# Varying a minibinder against a universal stress protein

A tryptophan, the only one in the chain, sits on a helix of a universal stress protein from the Rhizobium/Agrobacterium group. That helix and a nearby strand of alternating valines and histidines form the target site for a 68-residue minibinder.

Target sequence: MYKTIVCAVGLGSRERAEHLVRTAYALLNTGGILHVAHTVERFPSLVQQRPDDWAVSIISEAEEKMSQLCKQLSVPALVHVHVHVHVRTGRAADTILAIAAEMSADLIVVAAHTPDVLDHVFGSTVDHIVHHAKCSVHIDRILPAAKQ

Starting binder: MRFILTPMNGDGTYEGEDAADFSTDELRAKLAEYERELRATDNPDLAANLINVIIATRLALRDIRDQQ

Nothing here is measured in a lab: every structure and outcome is a computed prediction. Each design adds substitutions to the template, the best binder so far, and is compared with it. Substitutions always refer to the binder.

## Design 1: M1Y/F3L

Does binding survive M1Y/F3L intact?

Result: No, it is predicted to weaken. The binder's terminal M1 rests against target C70, L73 and V83, while F3, on its first strand, meets target C70 and V85. The variant cannot be placed reliably. Tyrosine may fit this greasy patch poorly, or leucine may underfill it.

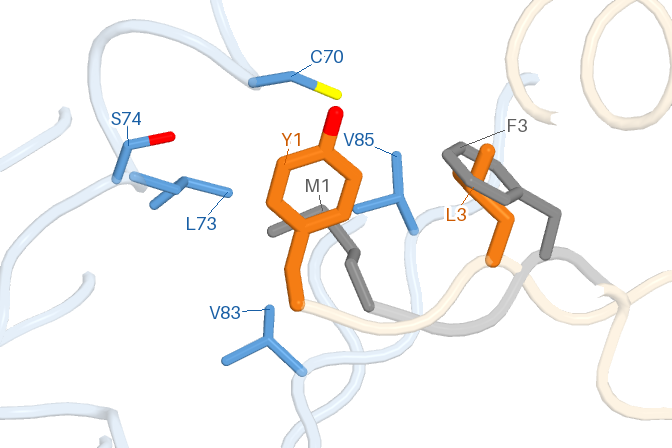
M1Y/F3L near target C70, L73, V83 and V85, with old side chains gray, new ones orange and target residues blue. Only one of the repeated predictions is pictured each time, with dashes for its possible hydrogen bonds; only those that persist from model to model count as bonds in the text.

## Design 2: N52A

Does N52A tend to improve binding or spoil it?

Result: It spoils predicted binding badly. N52, on the binder's second helix, lies against target V87 and hydrogen-bonds to its backbone. Alanine's side chain cannot make that bond, and no dependable pose emerges, suggesting that the starting binder relies on it.

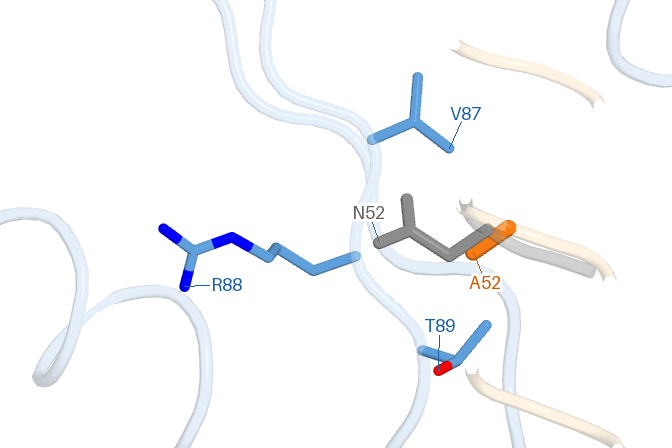
N52A laid onto the template's pose, beside target V87, R88 and T89.

## Design 3: M1L/D45W

Is M1L/D45W a tighter or looser binder than the template?

Result: Much looser in the prediction, with no clear placement. Branched leucine may fit target C70, L73 and V83 less well than flexible methionine. Binder D45, on the second helix, has no consistent target contact, but a bulky tryptophan there could also be responsible.

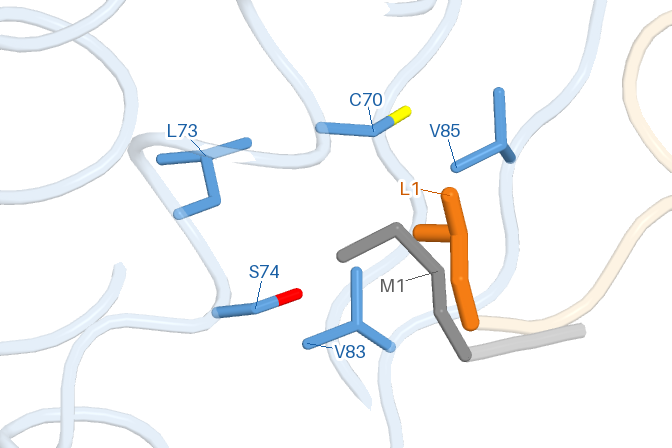
M1L overlaid on the template's pose, near target C70, L73 and V83.

## Design 4: T6E/Y14L

Would T6E/Y14L make binding worse or better?

Result: Better, as modelled, and this becomes the template. Neither loop position had a steady target contact before. Now binder E6 hydrogen-bonds to target H86, despite the like charge of target E102 nearby, while L14 stays unengaged. Binder I4 also gains a backbone hydrogen bond with target V83, and binder I51 reaches target A55. These additions may explain the gain, though neither substitution is tested alone.

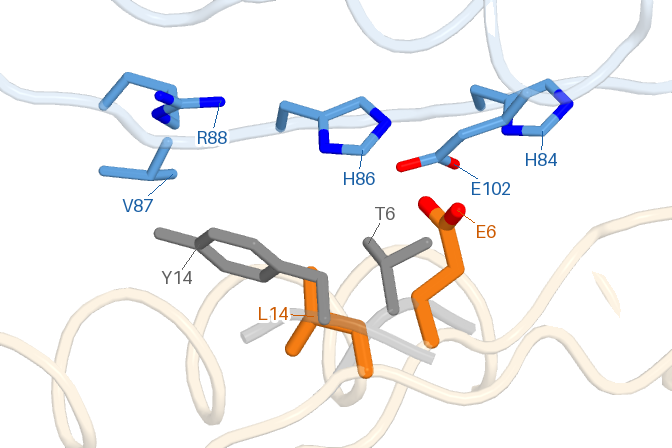
T6E/Y14L with target H84, H86, R88 and E102.

## Design 5: N52A

If we swap N52A into this template, does the binder hold on any differently?

Result: Yes, it is predicted to hold on better, and the substitution is carried forward. Binder N52 lay along target V85, H86 and V87, bonding to the V87 backbone. A52 instead nestles against V87 and R88, and the pose shifts. Binder R2 trades its backbone bond to target V81 for one to V85, and moves from target H82 to H84. Binder M1 likewise leaves V81 for V85.

The smaller side chain may let the binder settle further along the target strand. The same substitution hurt in design 2, so its effect depends on the surrounding sequence.

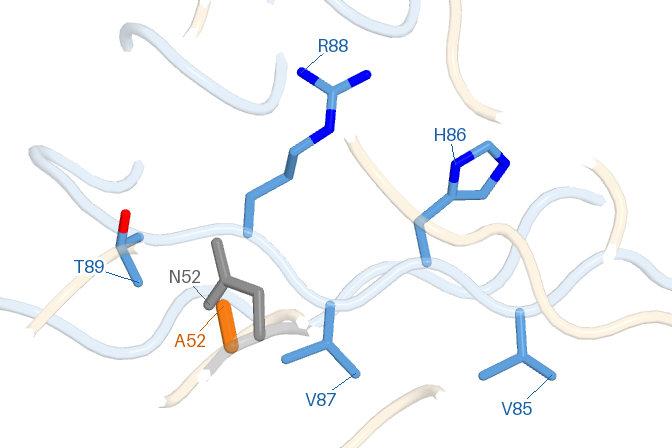
N52A beside target V85, H86, V87 and R88.

## Design 6: R2T/R62K

Would R2T/R62K outcompete the template for the target?

Result: No, it is expected to lose heavily. Binder R2 pairs its backbone with target V83 and V85 and leans on H84. Binder R62, on the second helix, forms salt bridges with target E63 and E64 and hydrogen-bonds to S67. The variant finds no convincing pose. Threonine may cover H84 poorly, while lysine keeps the charge but lacks arginine's broad hydrogen-bonding tip.

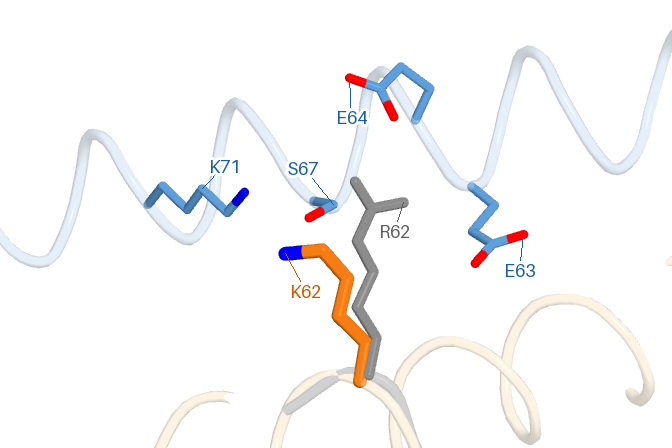
R62K laid onto the template's pose, facing target E63, E64, S67 and K71.

## Design 7: R2D/N49L

Does binding come through R2D/N49L intact?

Result: No, predicted binding weakens sharply, and the placement is uncertain. Aspartate generally suits strands poorly, so it could unsettle binder position 2's pairing with target V83 and V85. Binder N49, on the second helix, only grazes target T89, but its replacement may contribute.

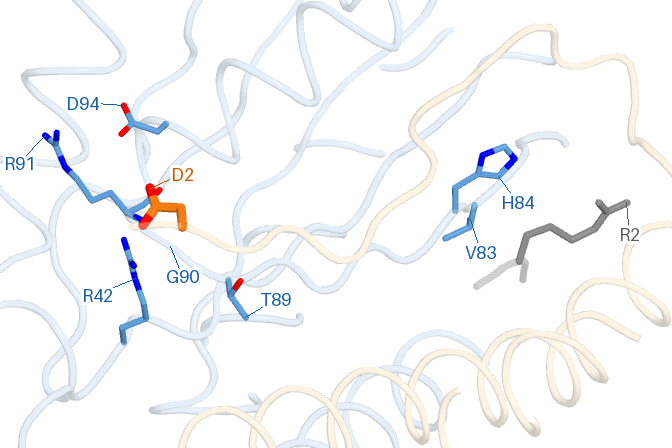
R2D superimposed on the template's pose, with target residues including V83 and H84.

## Design 8: F3V/A48K

Is F3V/A48K likely to improve binding or spoil it?

Result: It is predicted to spoil it. Where binder F3 pressed against target C70 and V85, valine hardly reaches V85. On the second helix, K48 keeps alanine's contact with target T89 and exchanges R42 for F43. Binder I51 also gains F43, but binder M1 loses target L73, and binder D45 loses its salt bridge to target R42. Thinner packing and the added positive charge are both plausible causes.

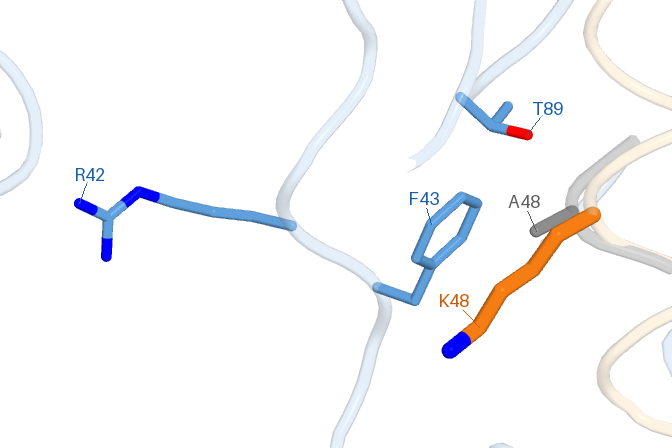
A48K among target R42, F43 and T89.

## Design 9: F3D/L38G

Relative to the template, is F3D/L38G tighter or looser?

Result: Far looser, as computed, with no reliable pose. Aspartate puts a charge where the binder's ring covered the nonpolar target C70 and V85. Binder L38 only brushes target A55 and I59, but glycine there could destabilize the binder's first helix.

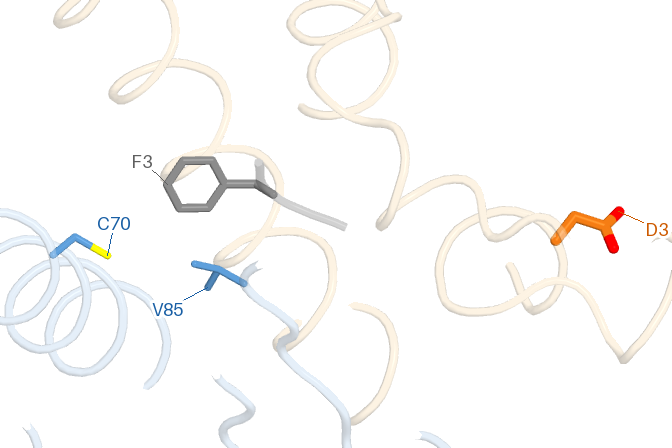
F3D overlaid on the template's pose, next to target C70 and V85.

## Design 10: L38V/I55K

Hypothetically, would L38V/I55K make this binder worse or better?

Result: Much worse in predicted binding. I55, on the binder's second helix, fits against target I59, A62 and V87, spanning helix and strand. Burying lysine there is probably costly, which may be why no clear pose forms. Valine at binder position 38, on the fringe of the site, also favors helices less than leucine does.

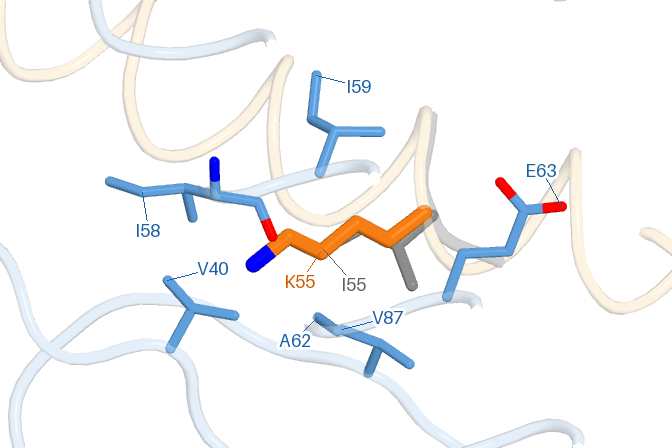
I55K laid onto the template's pose, among target I59, A62 and V87.

## Design 11: N49W/R62G

With N49W/R62G swapped in, does the binder's grip change?

Result: Yes, the modelled grip is far weaker. Glycine removes binder R62's links to target E63, E64 and S67, and W49 finds no steady partner where asparagine skimmed target T89. The pose shifts, and binder A48 loses target R42. The missing salt bridges are a likely cause, though not an isolated one.

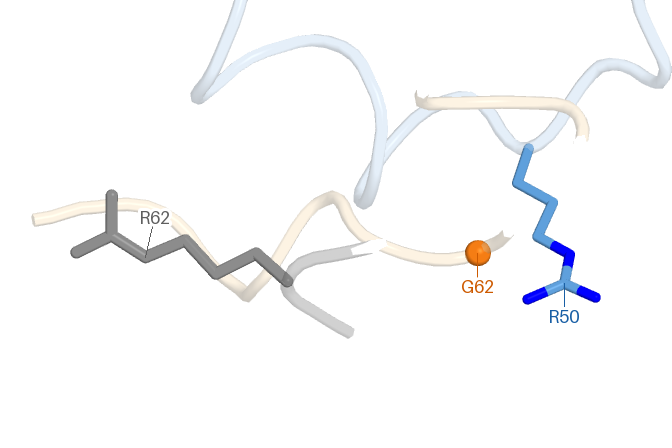
R62G with the old binder laid onto the new pose, near target R50.

## Design 12: R2F

Would R2F beat the template to the target?

Result: No, it is predicted to lose by a wide margin, without settling into a trustworthy pose. Phenylalanine could in principle keep the backbone bonds to target V83 and V85. This lone substitution therefore suggests that arginine's side chain matters too, perhaps through its charge or its fit against target H84.

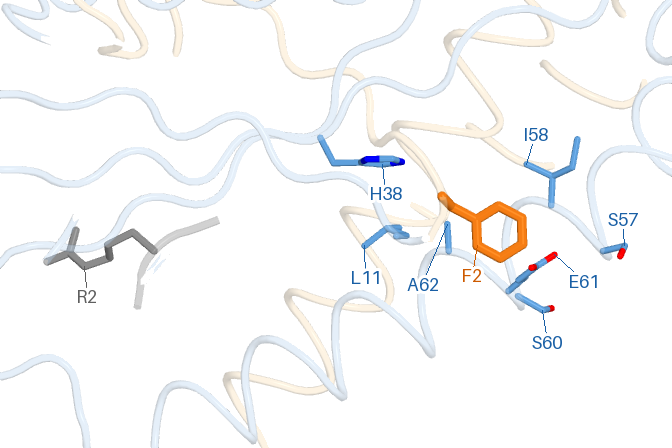
R2F superimposed on the template's pose, with target L11, H38, I58 and E61.

## Design 13: A48D/N49R

Does binding withstand A48D/N49R?

Result: No, computed binding falls steeply, and the pose is unresolved. Binder A48 sits against target R42 and T89, with N49 at the margin of T89. Aspartate might be expected to pair with R42, but it may fit badly, or the new arginine may repel R42.

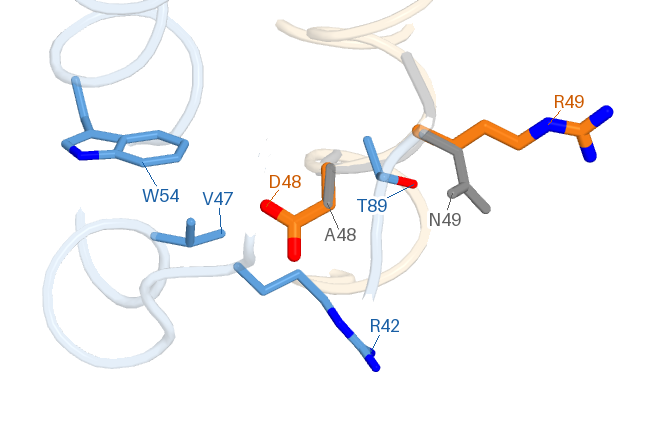
A48D/N49R overlaid on the template's pose, with target R42, V47, W54 and T89.

## Design 14: E15K/R62W

Does E15K/R62W tend to help binding or harm it?

Result: It greatly harms predicted binding. The binder adopts a different pose, with W62 against target L11, R14, A17, K65 and L69 in place of arginine's partners E63, E64 and S67. Binder loop position 15 loses its faint contact with target E102. Tryptophan cannot form salt bridges, and its new packing apparently does not compensate.

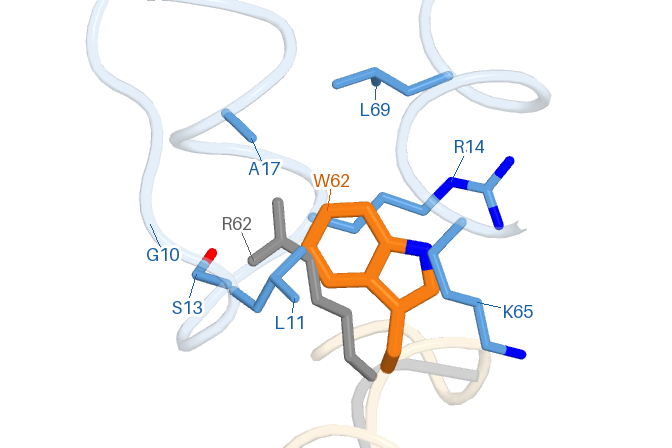
R62W with the old binder laid onto the new pose, near target L11, R14, A17, K65 and L69.

## Design 15: A56W/D66W

Does A56W/D66W bind more tightly or more loosely than the template?

Result: Far more loosely in the prediction, with no secure placement. On the binder's second helix, A56 has no regular target contact and D66 scarcely meets target K71. The contacts do not explain so large a loss.

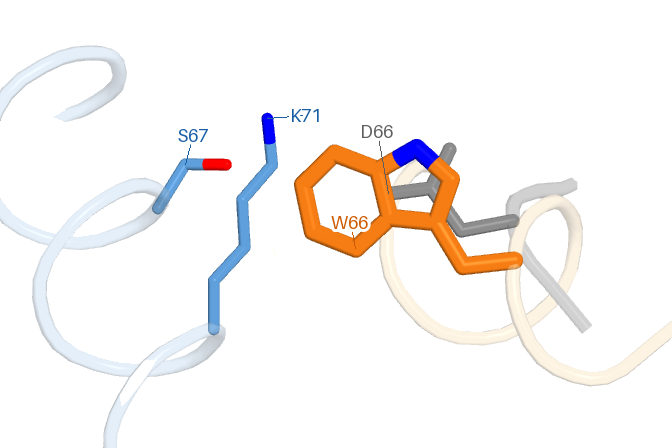
D66W near target S67 and K71.

## Design 16: E6T/R39N

Would E6T/R39N leave binding worse or better?

Result: Better, as predicted, and this becomes the template. Restoring binder T6 gives up a salt bridge with target R88, but keeps the packing there and removes a negative charge near target E102. On the binder's first helix, N39 drops arginine's marginal contact with target D52.

Relief of repulsion may help. E6 was part of a gain in design 4, but the pose has since shifted, and R39N could equally deserve the credit here.

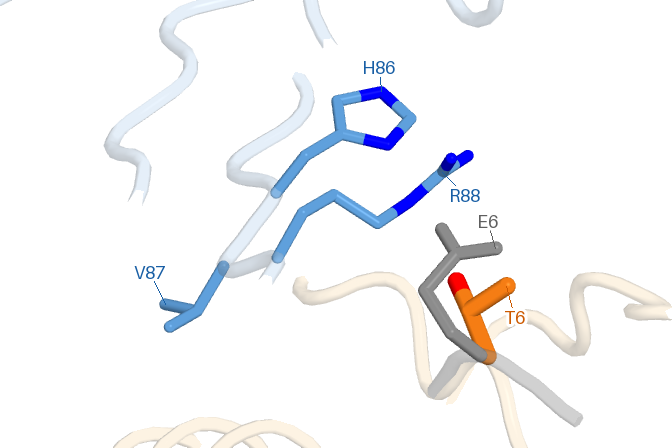
E6T beside target H86, V87 and R88.

## Design 17: G16T/A47Y

Would G16T/A47Y outcompete the template?

Result: No, it is expected to fall far behind, and its pose is uncertain. Neither binder G16, in a loop, nor A47, on the second helix, steadily touches the target, so the contacts offer no explanation. Larger side chains might disturb the binder's own fold.

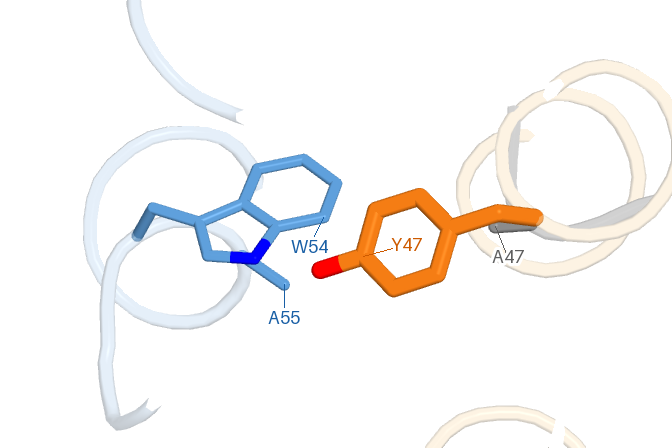
A47Y laid onto the template's pose, near target W54 and A55.

## What this target wants from a binder

The best of the series is design 16: MRFILTPMNGDGTLEGEDAADFSTDELRAKLAEYERELNATDNPDLAANLIAVIIATRLALRDIRDQQ

It differs from the start by Y14L/R39N/N52A and is predicted to bind far better, with a confidently modelled interface.

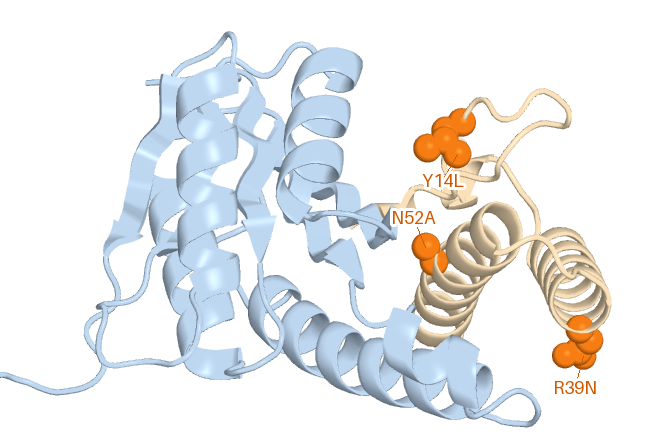
The final complex, with the target pale blue, the binder pale orange and side chains that differ from the start as orange spheres.

The predictions favor a binder that pairs a strand with the target's strand and lays a helix alongside. Binder R2 and I4 supply the backbone pairing along target V83 and V85, and every variant replacing R2 fares much worse. Large nonpolar side chains, binder M1 and F3, cover the patch around target C70.

Along the binder's second helix, the predictions favor small residues at 48 and, in this sequence context, 52, close to target V87 through T89. Hydrophobic I51, I54 and I55 surround target I59, with I51 also reaching the target's tryptophan, W54, while binder L59 meets target M66. Arginines at binder positions 58 and 62 complement the acidic patch of target E63 and E64.

The predictions disfavor charges at binder positions 3 and 55, a smaller residue at 3, replacing R2 or R62, and adding bulky aromatics around the edges of the interface. Most of these warnings come from paired substitutions, so the blame on any one position remains an inference.